# A nanobody against a prolyl 4-hydroxylase domain protein

Let's begin with a histidine. It sits at the end of a strand, just where the chain turns into a loop, and its ring offers both a flat face for packing and nitrogens for hydrogen bonding. It belongs to our target, a prolyl 4-hydroxylase alpha subunit Fe(2+) 2OG dioxygenase domain-containing protein.

Here is the target: MPANVKTRVLFHSRRLNIYLVRYPEGHKVGPHVDMVSEGRLYKLNWVLAKPKAGGEFICDKNIFNLFGRLYLFRPDLYQHRVSKIERGNRWLLSFALTSGLHNSSRTVS

And here is our starting nanobody: QLQLVESGGGLVQAGGSMRLSCAASRNVNFLLRGWHRQAPGKQRELVAKIVGGSTYYADSVKGRFTISRDNTKNTVYLQMNSLKVEDTAVYYCAAASADSLRSYWGQGTQVTVSS

This is the structural model for those sequences.
């Protein structure tokens, strides 16, 4: 069996959650969109360590993307995925922010 | 594929209680579990969520609703007490998986509160 994904919740609140994730060799995240309730979802992802091969973030549209290392996007609007990690591990620090319109800022993906 | 299935909805009189359940089809570690609702003609809104062992509630349900989970059954619950007609809505469970950080939604269960 491939090694498991390890995930820690470093911080949580009504609007902001921060996760530290280690993705092992063989892991991929298929194409998806993260639907939300009222409001908007933003993710700022910081790839602390890239695998030696594979594990690339692919998204239809980014607000900002610095060489796949630090990127900000709308997972609620644009399809995104991470290609299979062929060699090594991917370490990710992810900031998930829900921006409330009116009174709906409590949804997080 | 991971699916979330809600159960427990139905018709209840105002002032009554009801418990909703949401079971996951696979034994998956979840970072976040939540309940949302959509009343006729309104946008879907967050009702309650559980993340990092903490719970968060919409102001309109605070003190009346309680979210809880049973990790041995891969199930999250919403206990709804002192129900009001304005609680009438389709209730959806939602989750974010630890292994991909992606969101999942159930198909919803109707709760109707009659006066």
């Amino acid at each position: 069996m491939p090694a498991n994904v390890k995930t820690r919740v470093l911080f949580h609140s009504r609007r902001l959650n921060i996760y530290l994730v280690r993705y092992p060799e063989g892991h991929k995240v298929g194409p998806h969109v993260d639907m939300v309730s009222e409001g908007r979802l933003y993710k700022l992802n910081w790839v602390l360590a890239k695998p030696k091969a594979g594990g690339e973030f692919i998204c239809d549209k980014n607000i900002f993307n610095l060489f796949g290392r630090l990127y900000l996007f709308r997972p609620d609007l644009y399809q995104h995925r991470v290609s299979k990690i062929e060699r090594g591990n991917r370490w990710l620090l992810s900031f998930a922010l829900t921006s409330g319109l009116h009174n709906s800022s409590r949804t997080v993906s | 594929q991971l699916q979330l299935v809600e159960s427990g909805g139905g018709l209840v009189q105002a002032g009554g209680s009801m418990r909703l359940s949401c079971a996951a089809s696979r034994n998956v570690n979840f970072l976040l579990r939540g309940w949302h609702r959509q009343a006729p003609g309104k946008q879907r809104e967050l009702v309650a969520k559980i993340v990092g062992g903490s719970t968060y509630y919409a102001d309109s349900v605070k003190g009346r609703f309680t979210i809880s989970r049973d990790n041995t059954k891969n199930t999250v619950y919403l206990q709804m007490n002192s129900l009001k007609v304005e609680d009438t809505a389709v209730y959806y469970c939602a989750a974010a998986s630890a292994d991909s950080l992606r969101s999942y939604w159930g198909q919803g269960t109707q709760v109707t509160v009659s006066s």

Numbering runs sequentially along each chain, with no antibody scheme, and that histidine is the target's His12. Every structure here is computed, and every statement about binding comes from a prediction rather than a measurement. We compare each mutant with the reference, meaning the best design so far.

## CDR3 and CDR2 against the target's loops

We start in CDR3 with D99S. The binder's Asp99 rests on target Val5, and its backbone hydrogen-bonds to target His27. The mutant scores level with the reference, so Asp stays. Serine keeps these contacts, which suggests that the charge contributes little.

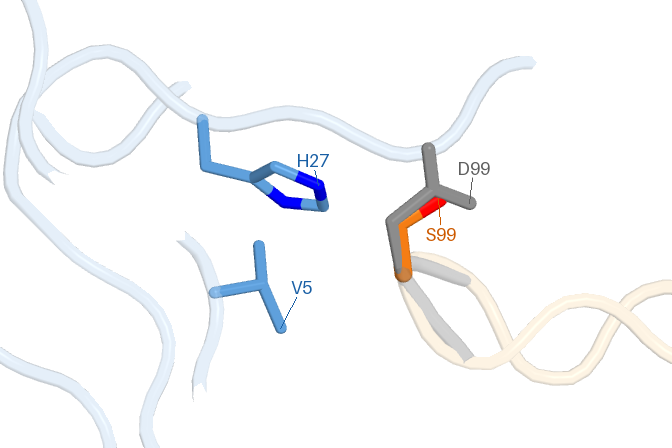
D99S beside target Val5 and His27, with the old side chain in gray, the new one in orange and target residues in blue. Here and below, any dashes link polar atoms that lie close in one sampled model; a bond that most other predictions lack is treated as absent in the text.

Now to CDR2 and Y56H. The binder's Tyr56 lies along target His12, Ser13 and Arg14, hydrogen-bonding to the His12 ring and to the backbone of His12 and Ser13. This mutant is a poorer predicted binder. Histidine only grazes His12 and Arg14, and the binder's Lys49 loses its bond to the Arg14 backbone. The smaller ring probably lacks tyrosine's reach.

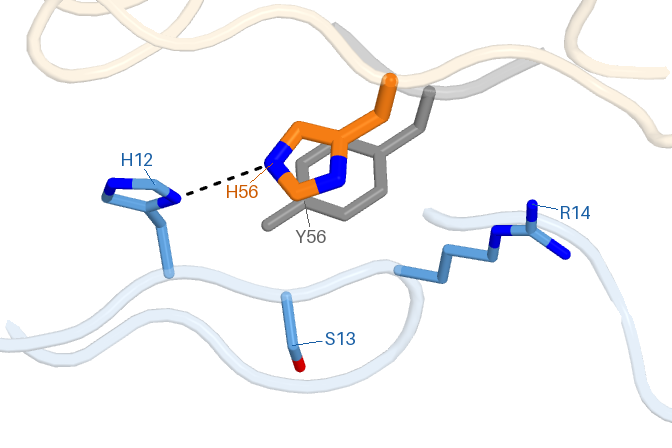
Y56H with target His12, Ser13 and Arg14.

Back in CDR3, consider S103R. Ser103 bonds to target Asp34 through backbone and side chain, and also touches target Ser109. Predicted binding is essentially unchanged, and we keep serine. Arginine retains the backbone bond, gives up the side-chain bond and lies against Asp34 and target Val36, so new packing may offset the loss.

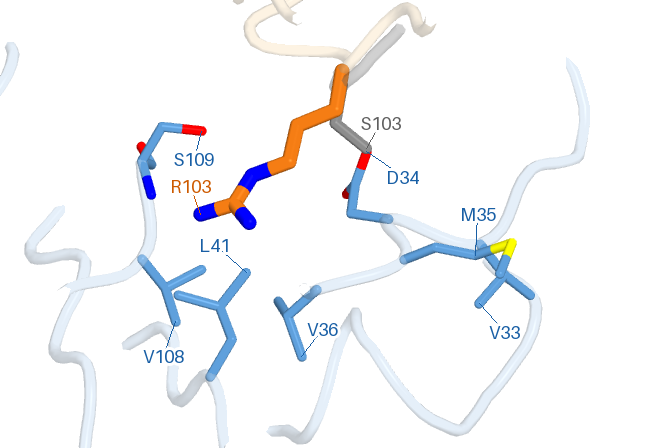
S103R among target Asp34, Val36 and Ser109.

In the same loop, S100M replaces a serine that sits against target Val29. The mutant scores far below the reference. It cannot be placed on the target with any confidence, so we have no new contacts to read. Perhaps methionine is too long for the space.

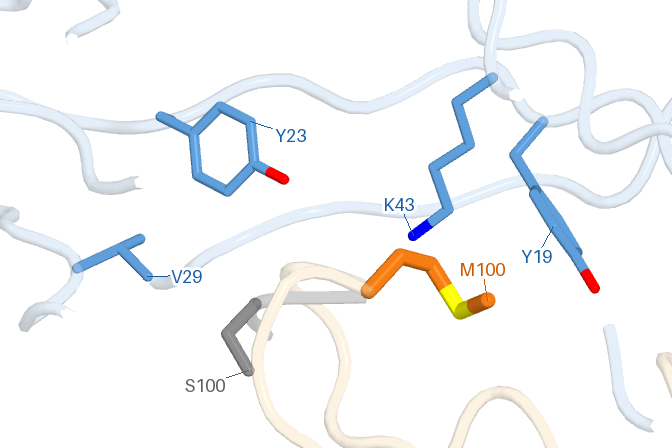
S100M near target Tyr19, Tyr23, Val29 and Lys43.

Y56V puts a branched hydrocarbon where tyrosine spans target His12 to Arg14. This is expected to reduce affinity sharply. Valine touches only Arg14, and the tyrosine's hydrogen bonds vanish. So do those from binder Lys49 to the Arg14 backbone and from the binder's Ser103 side chain to target Asp34. A short, nonpolar group seems unable to hold this loop.

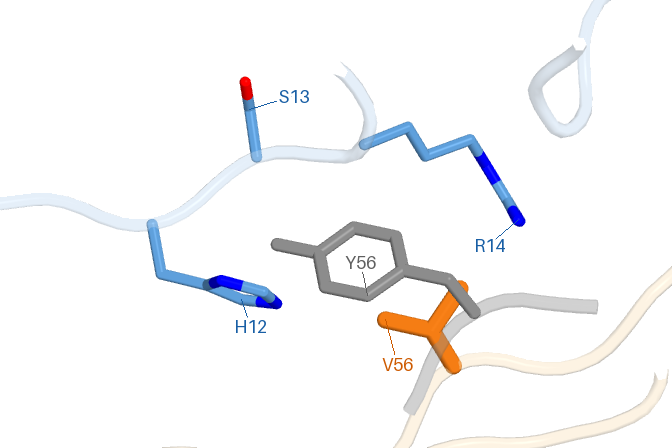
Y56V facing target His12, Ser13 and Arg14.

What about A58E, at a binder alanine with no lasting target contact? It scores about the same as the reference, and alanine remains. Glutamate just brushes target Arg14. The charges are complementary, but apparently the contact is too slight to help.

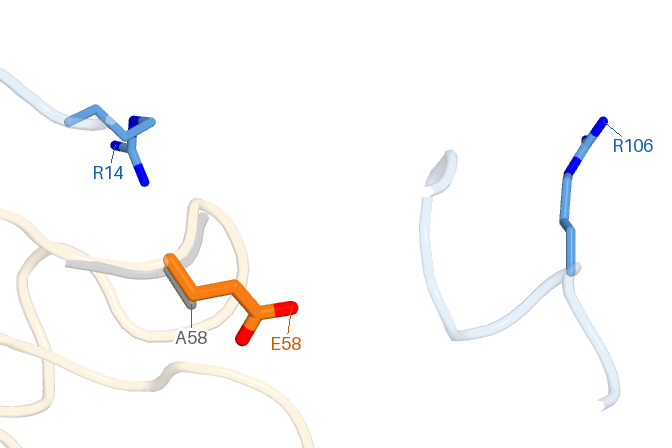
A58E with target Arg14 and Arg106.

## CDR2 around the target's His12

V51I adds a carbon to a binder valine that leans on target His12. The mutant is predicted to bind better and becomes our reference. Isoleucine keeps His12 and also reaches target Val9 and Asn17, so it probably covers the strand surface more completely.

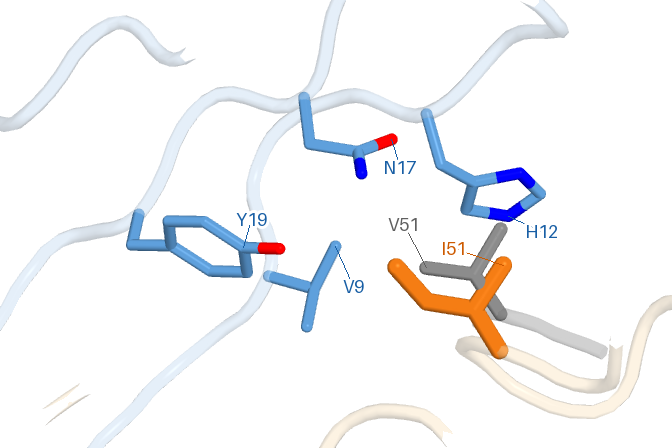
V51I against target Val9, His12, Asn17 and Tyr19.

With Ile51 in place, we try Y56N. Here the tyrosine hydrogen-bonds to target His12 and lies against Ser13 and Arg14. The mutant scores below the reference. Asparagine makes no persistent contact with the target. Its amide can form hydrogen bonds, but it is presumably too short to reach these partners.

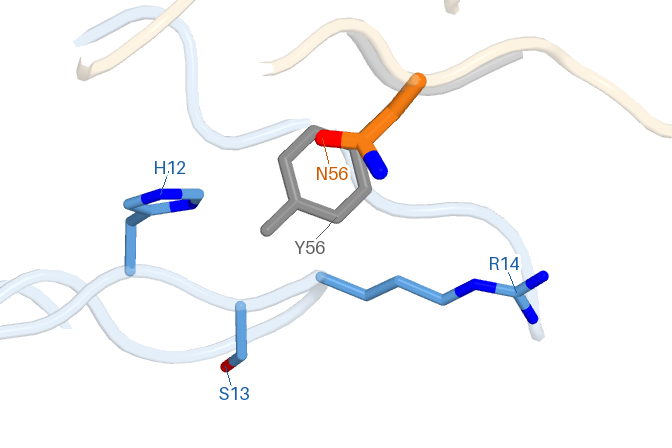
Y56N alongside target His12, Ser13 and Arg14.

## The middle of CDR3

R102Q swaps a charged side chain for a neutral one where the binder's Arg102 meets target His32. This is a much poorer predicted binder. Glutamine still touches His32, but neighbouring Ser103 loses its backbone bond to target Asp34. Arginine may help position the loop, although its own contacts do not explain so large a drop.

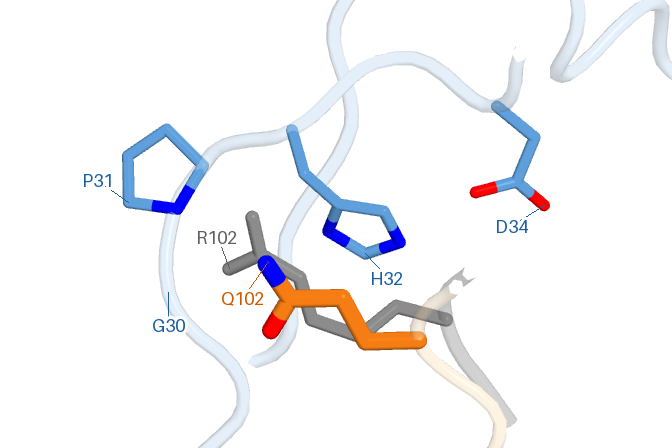
R102Q near target Gly30, Pro31, His32 and Asp34.

D99E lengthens the acid that touches target Val5 and bonds through its backbone to target His27. Expected affinity hardly moves, and the reference stands. Glutamate keeps the backbone bond but leaves Val5. Taken with D99S, this suggests that the position works mainly through its main chain.

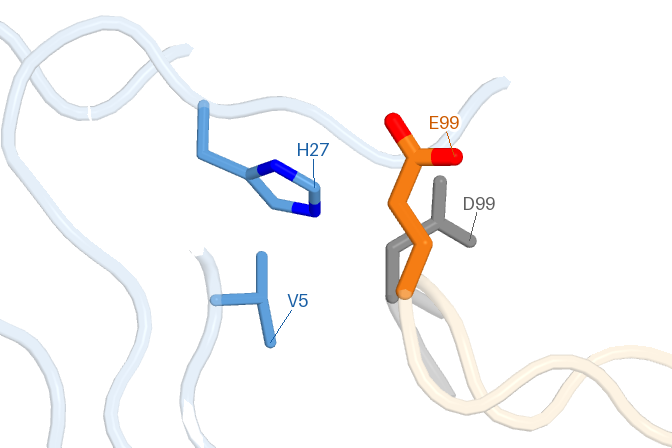
D99E with target Val5 and His27.

Next comes L101D. The binder's Leu101 nestles against target Tyr19 and Val21, with its backbone bonded to target Lys43. The mutant is predicted to bind far worse, and no reliable arrangement of the complex emerges. A likely reason is the cost of pulling a carboxylate out of water onto a hydrophobic patch, even with a lysine nearby.

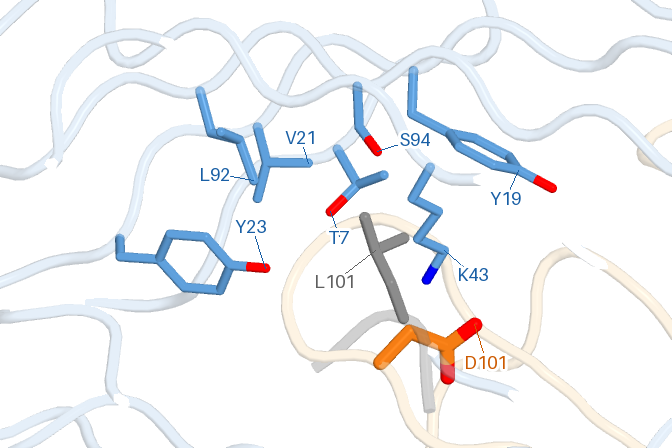
L101D, laid onto the reference's pose, among target Tyr19, Val21 and Lys43.

## The CDRs between the target's strands and its C-terminal tail

S54G removes the side chain of a CDR2 serine that only skims target His12. The mutant scores above the reference, so we carry Gly54 forward. Glycine also just skims His12. Elsewhere, binder Ile51 gains packing with target Tyr19 and binder Lys49 with target Arg14, while binder His36 loses packing with target Ser37. Glycine's flexibility may let CDR2 settle more comfortably.

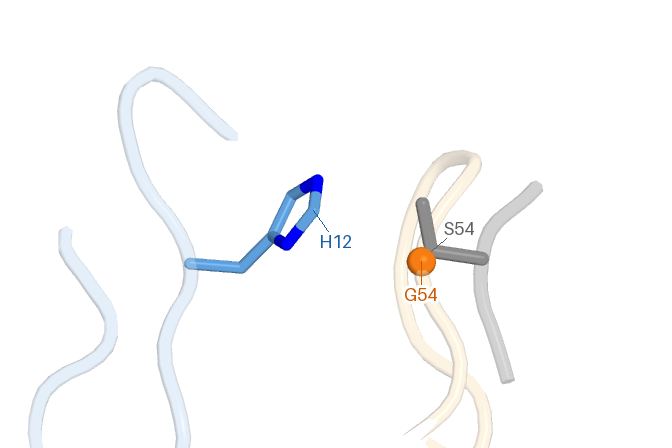
S54G beside target His12.

Over in CDR1, L32E changes a leucine in only glancing contact with target Asn17, Tyr19, Val108 and Ser109. The mutation is expected to reduce affinity greatly, and it leaves the binder's placement uncertain. Such light contacts do not account for that. Possibly the position is too enclosed to accept a charge.

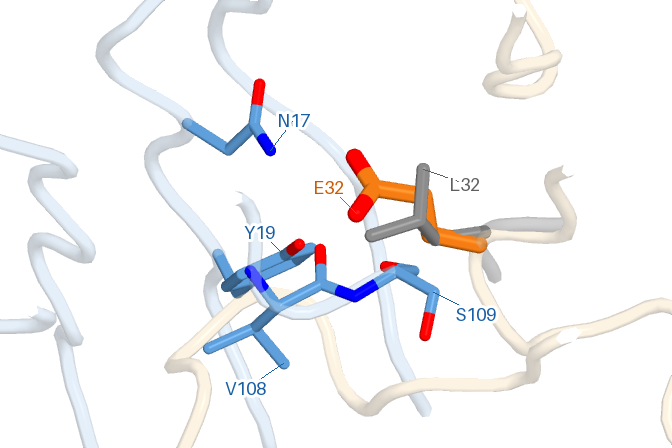
L32E, overlaid on the reference's pose, with target Asn17, Tyr19, Val108 and Ser109.

For I51S, recall that the binder's Ile51 now covers target Val9, His12, Asn17 and Tyr19. This mutant scores far below the reference. Serine keeps only His12, to which it hydrogen-bonds, and the nanobody shifts. Some new packing appears elsewhere, but binder Lys49 lets go of target Arg14, and binder Arg44 loses its backbone bond to target Glu38. As with V51I, nonpolar bulk appears to be what counts here.

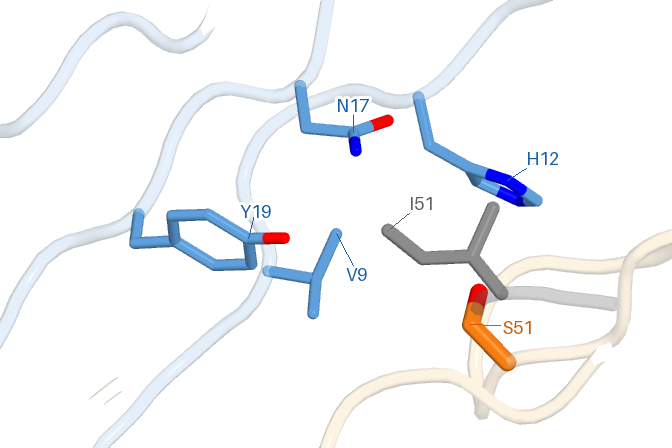
I51S with target Val9, His12, Asn17 and Tyr19.

At the base of CDR3, A96I enlarges an alanine that scarcely reaches target Ser109. The mutant is a better predicted binder and takes over as the reference. Isoleucine presses against target Val108 and Ser109, plausibly filling a gap beside the tail.

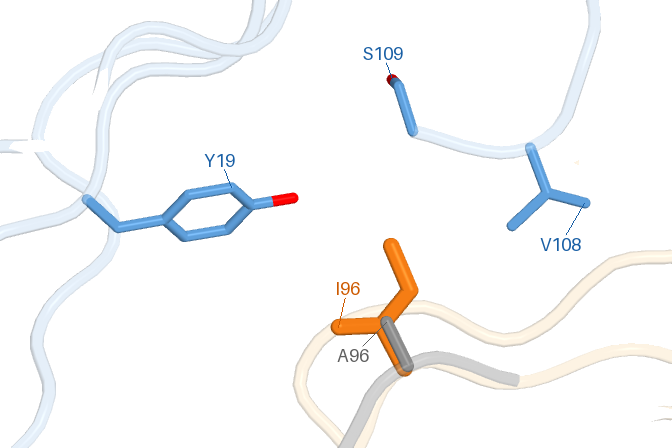
A96I near target Tyr19, Val108 and Ser109.

On this background we revisit Y56H, with tyrosine lying along target His12 to Arg14 and bonded to His12 and Ser13. The mutant is predicted to bind worse, so tyrosine stays. This time histidine does bond to His12 and rest on Ser13 and Arg14, and the backbone of binder Ile51 gains a bond to His12. Tyrosine's bonds to the target backbone are still missing, which may be the deciding loss.

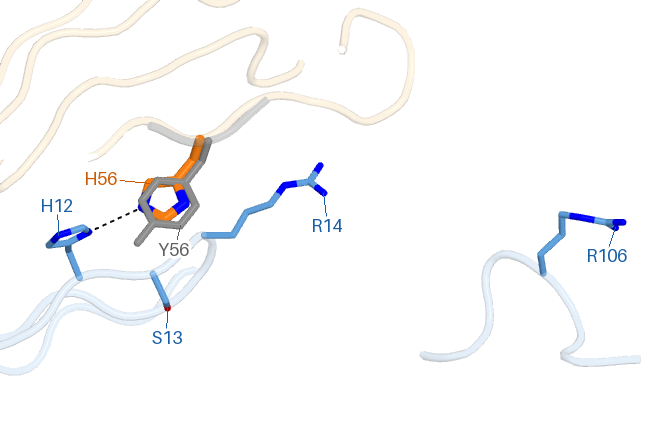
Y56H with target His12, Ser13, Arg14 and Arg106.

## The whole interface

The best design of the series combines V51I, S54G and A96I. It scores far above the start, and its interface is predicted with confidence.

Here is its sequence: QLQLVESGGGLVQAGGSMRLSCAASRNVNFLLRGWHRQAPGKQRELVAKIIGGGTYYADSVKGRFTISRDNTKNTVYLQMNSLKVEDTAVYYCAAISADSLRSYWGQGTQVTVSS

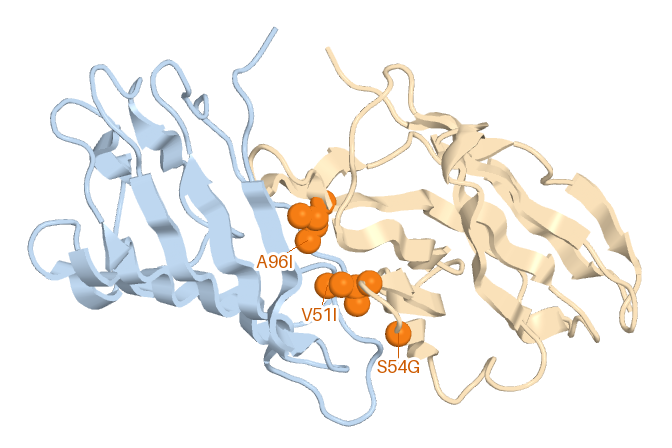
The final complex, with the target in pale blue, the binder in pale orange and the side chains changed by V51I, S54G and A96I as orange spheres.

So what does this target want? The predictions favor nonpolar side chains on its strands and tail: binder Ile51 over target Val9, His12, Asn17 and Tyr19, binder Leu101 on Tyr19 and Val21, and binder Ile96 against Val108 and Ser109. Along target His12 to Arg14, they favor the binder's Tyr56, whose long ring and hydroxyl none of the tested replacements matches. Nearby, they prefer glycine to serine at binder position 54.

In CDR3, they favor keeping the small Ser100 against target Val29 and Arg102 against target His32. Binder positions 58, 99 and 103 tolerate the mutations tried, with 99 and 103 keeping their backbone bonds to the target. What the predictions advise against is shortening the side chain at binder position 51 or 56, placing methionine at 100 or glutamine at 102, and bringing an acid into 32 or 101.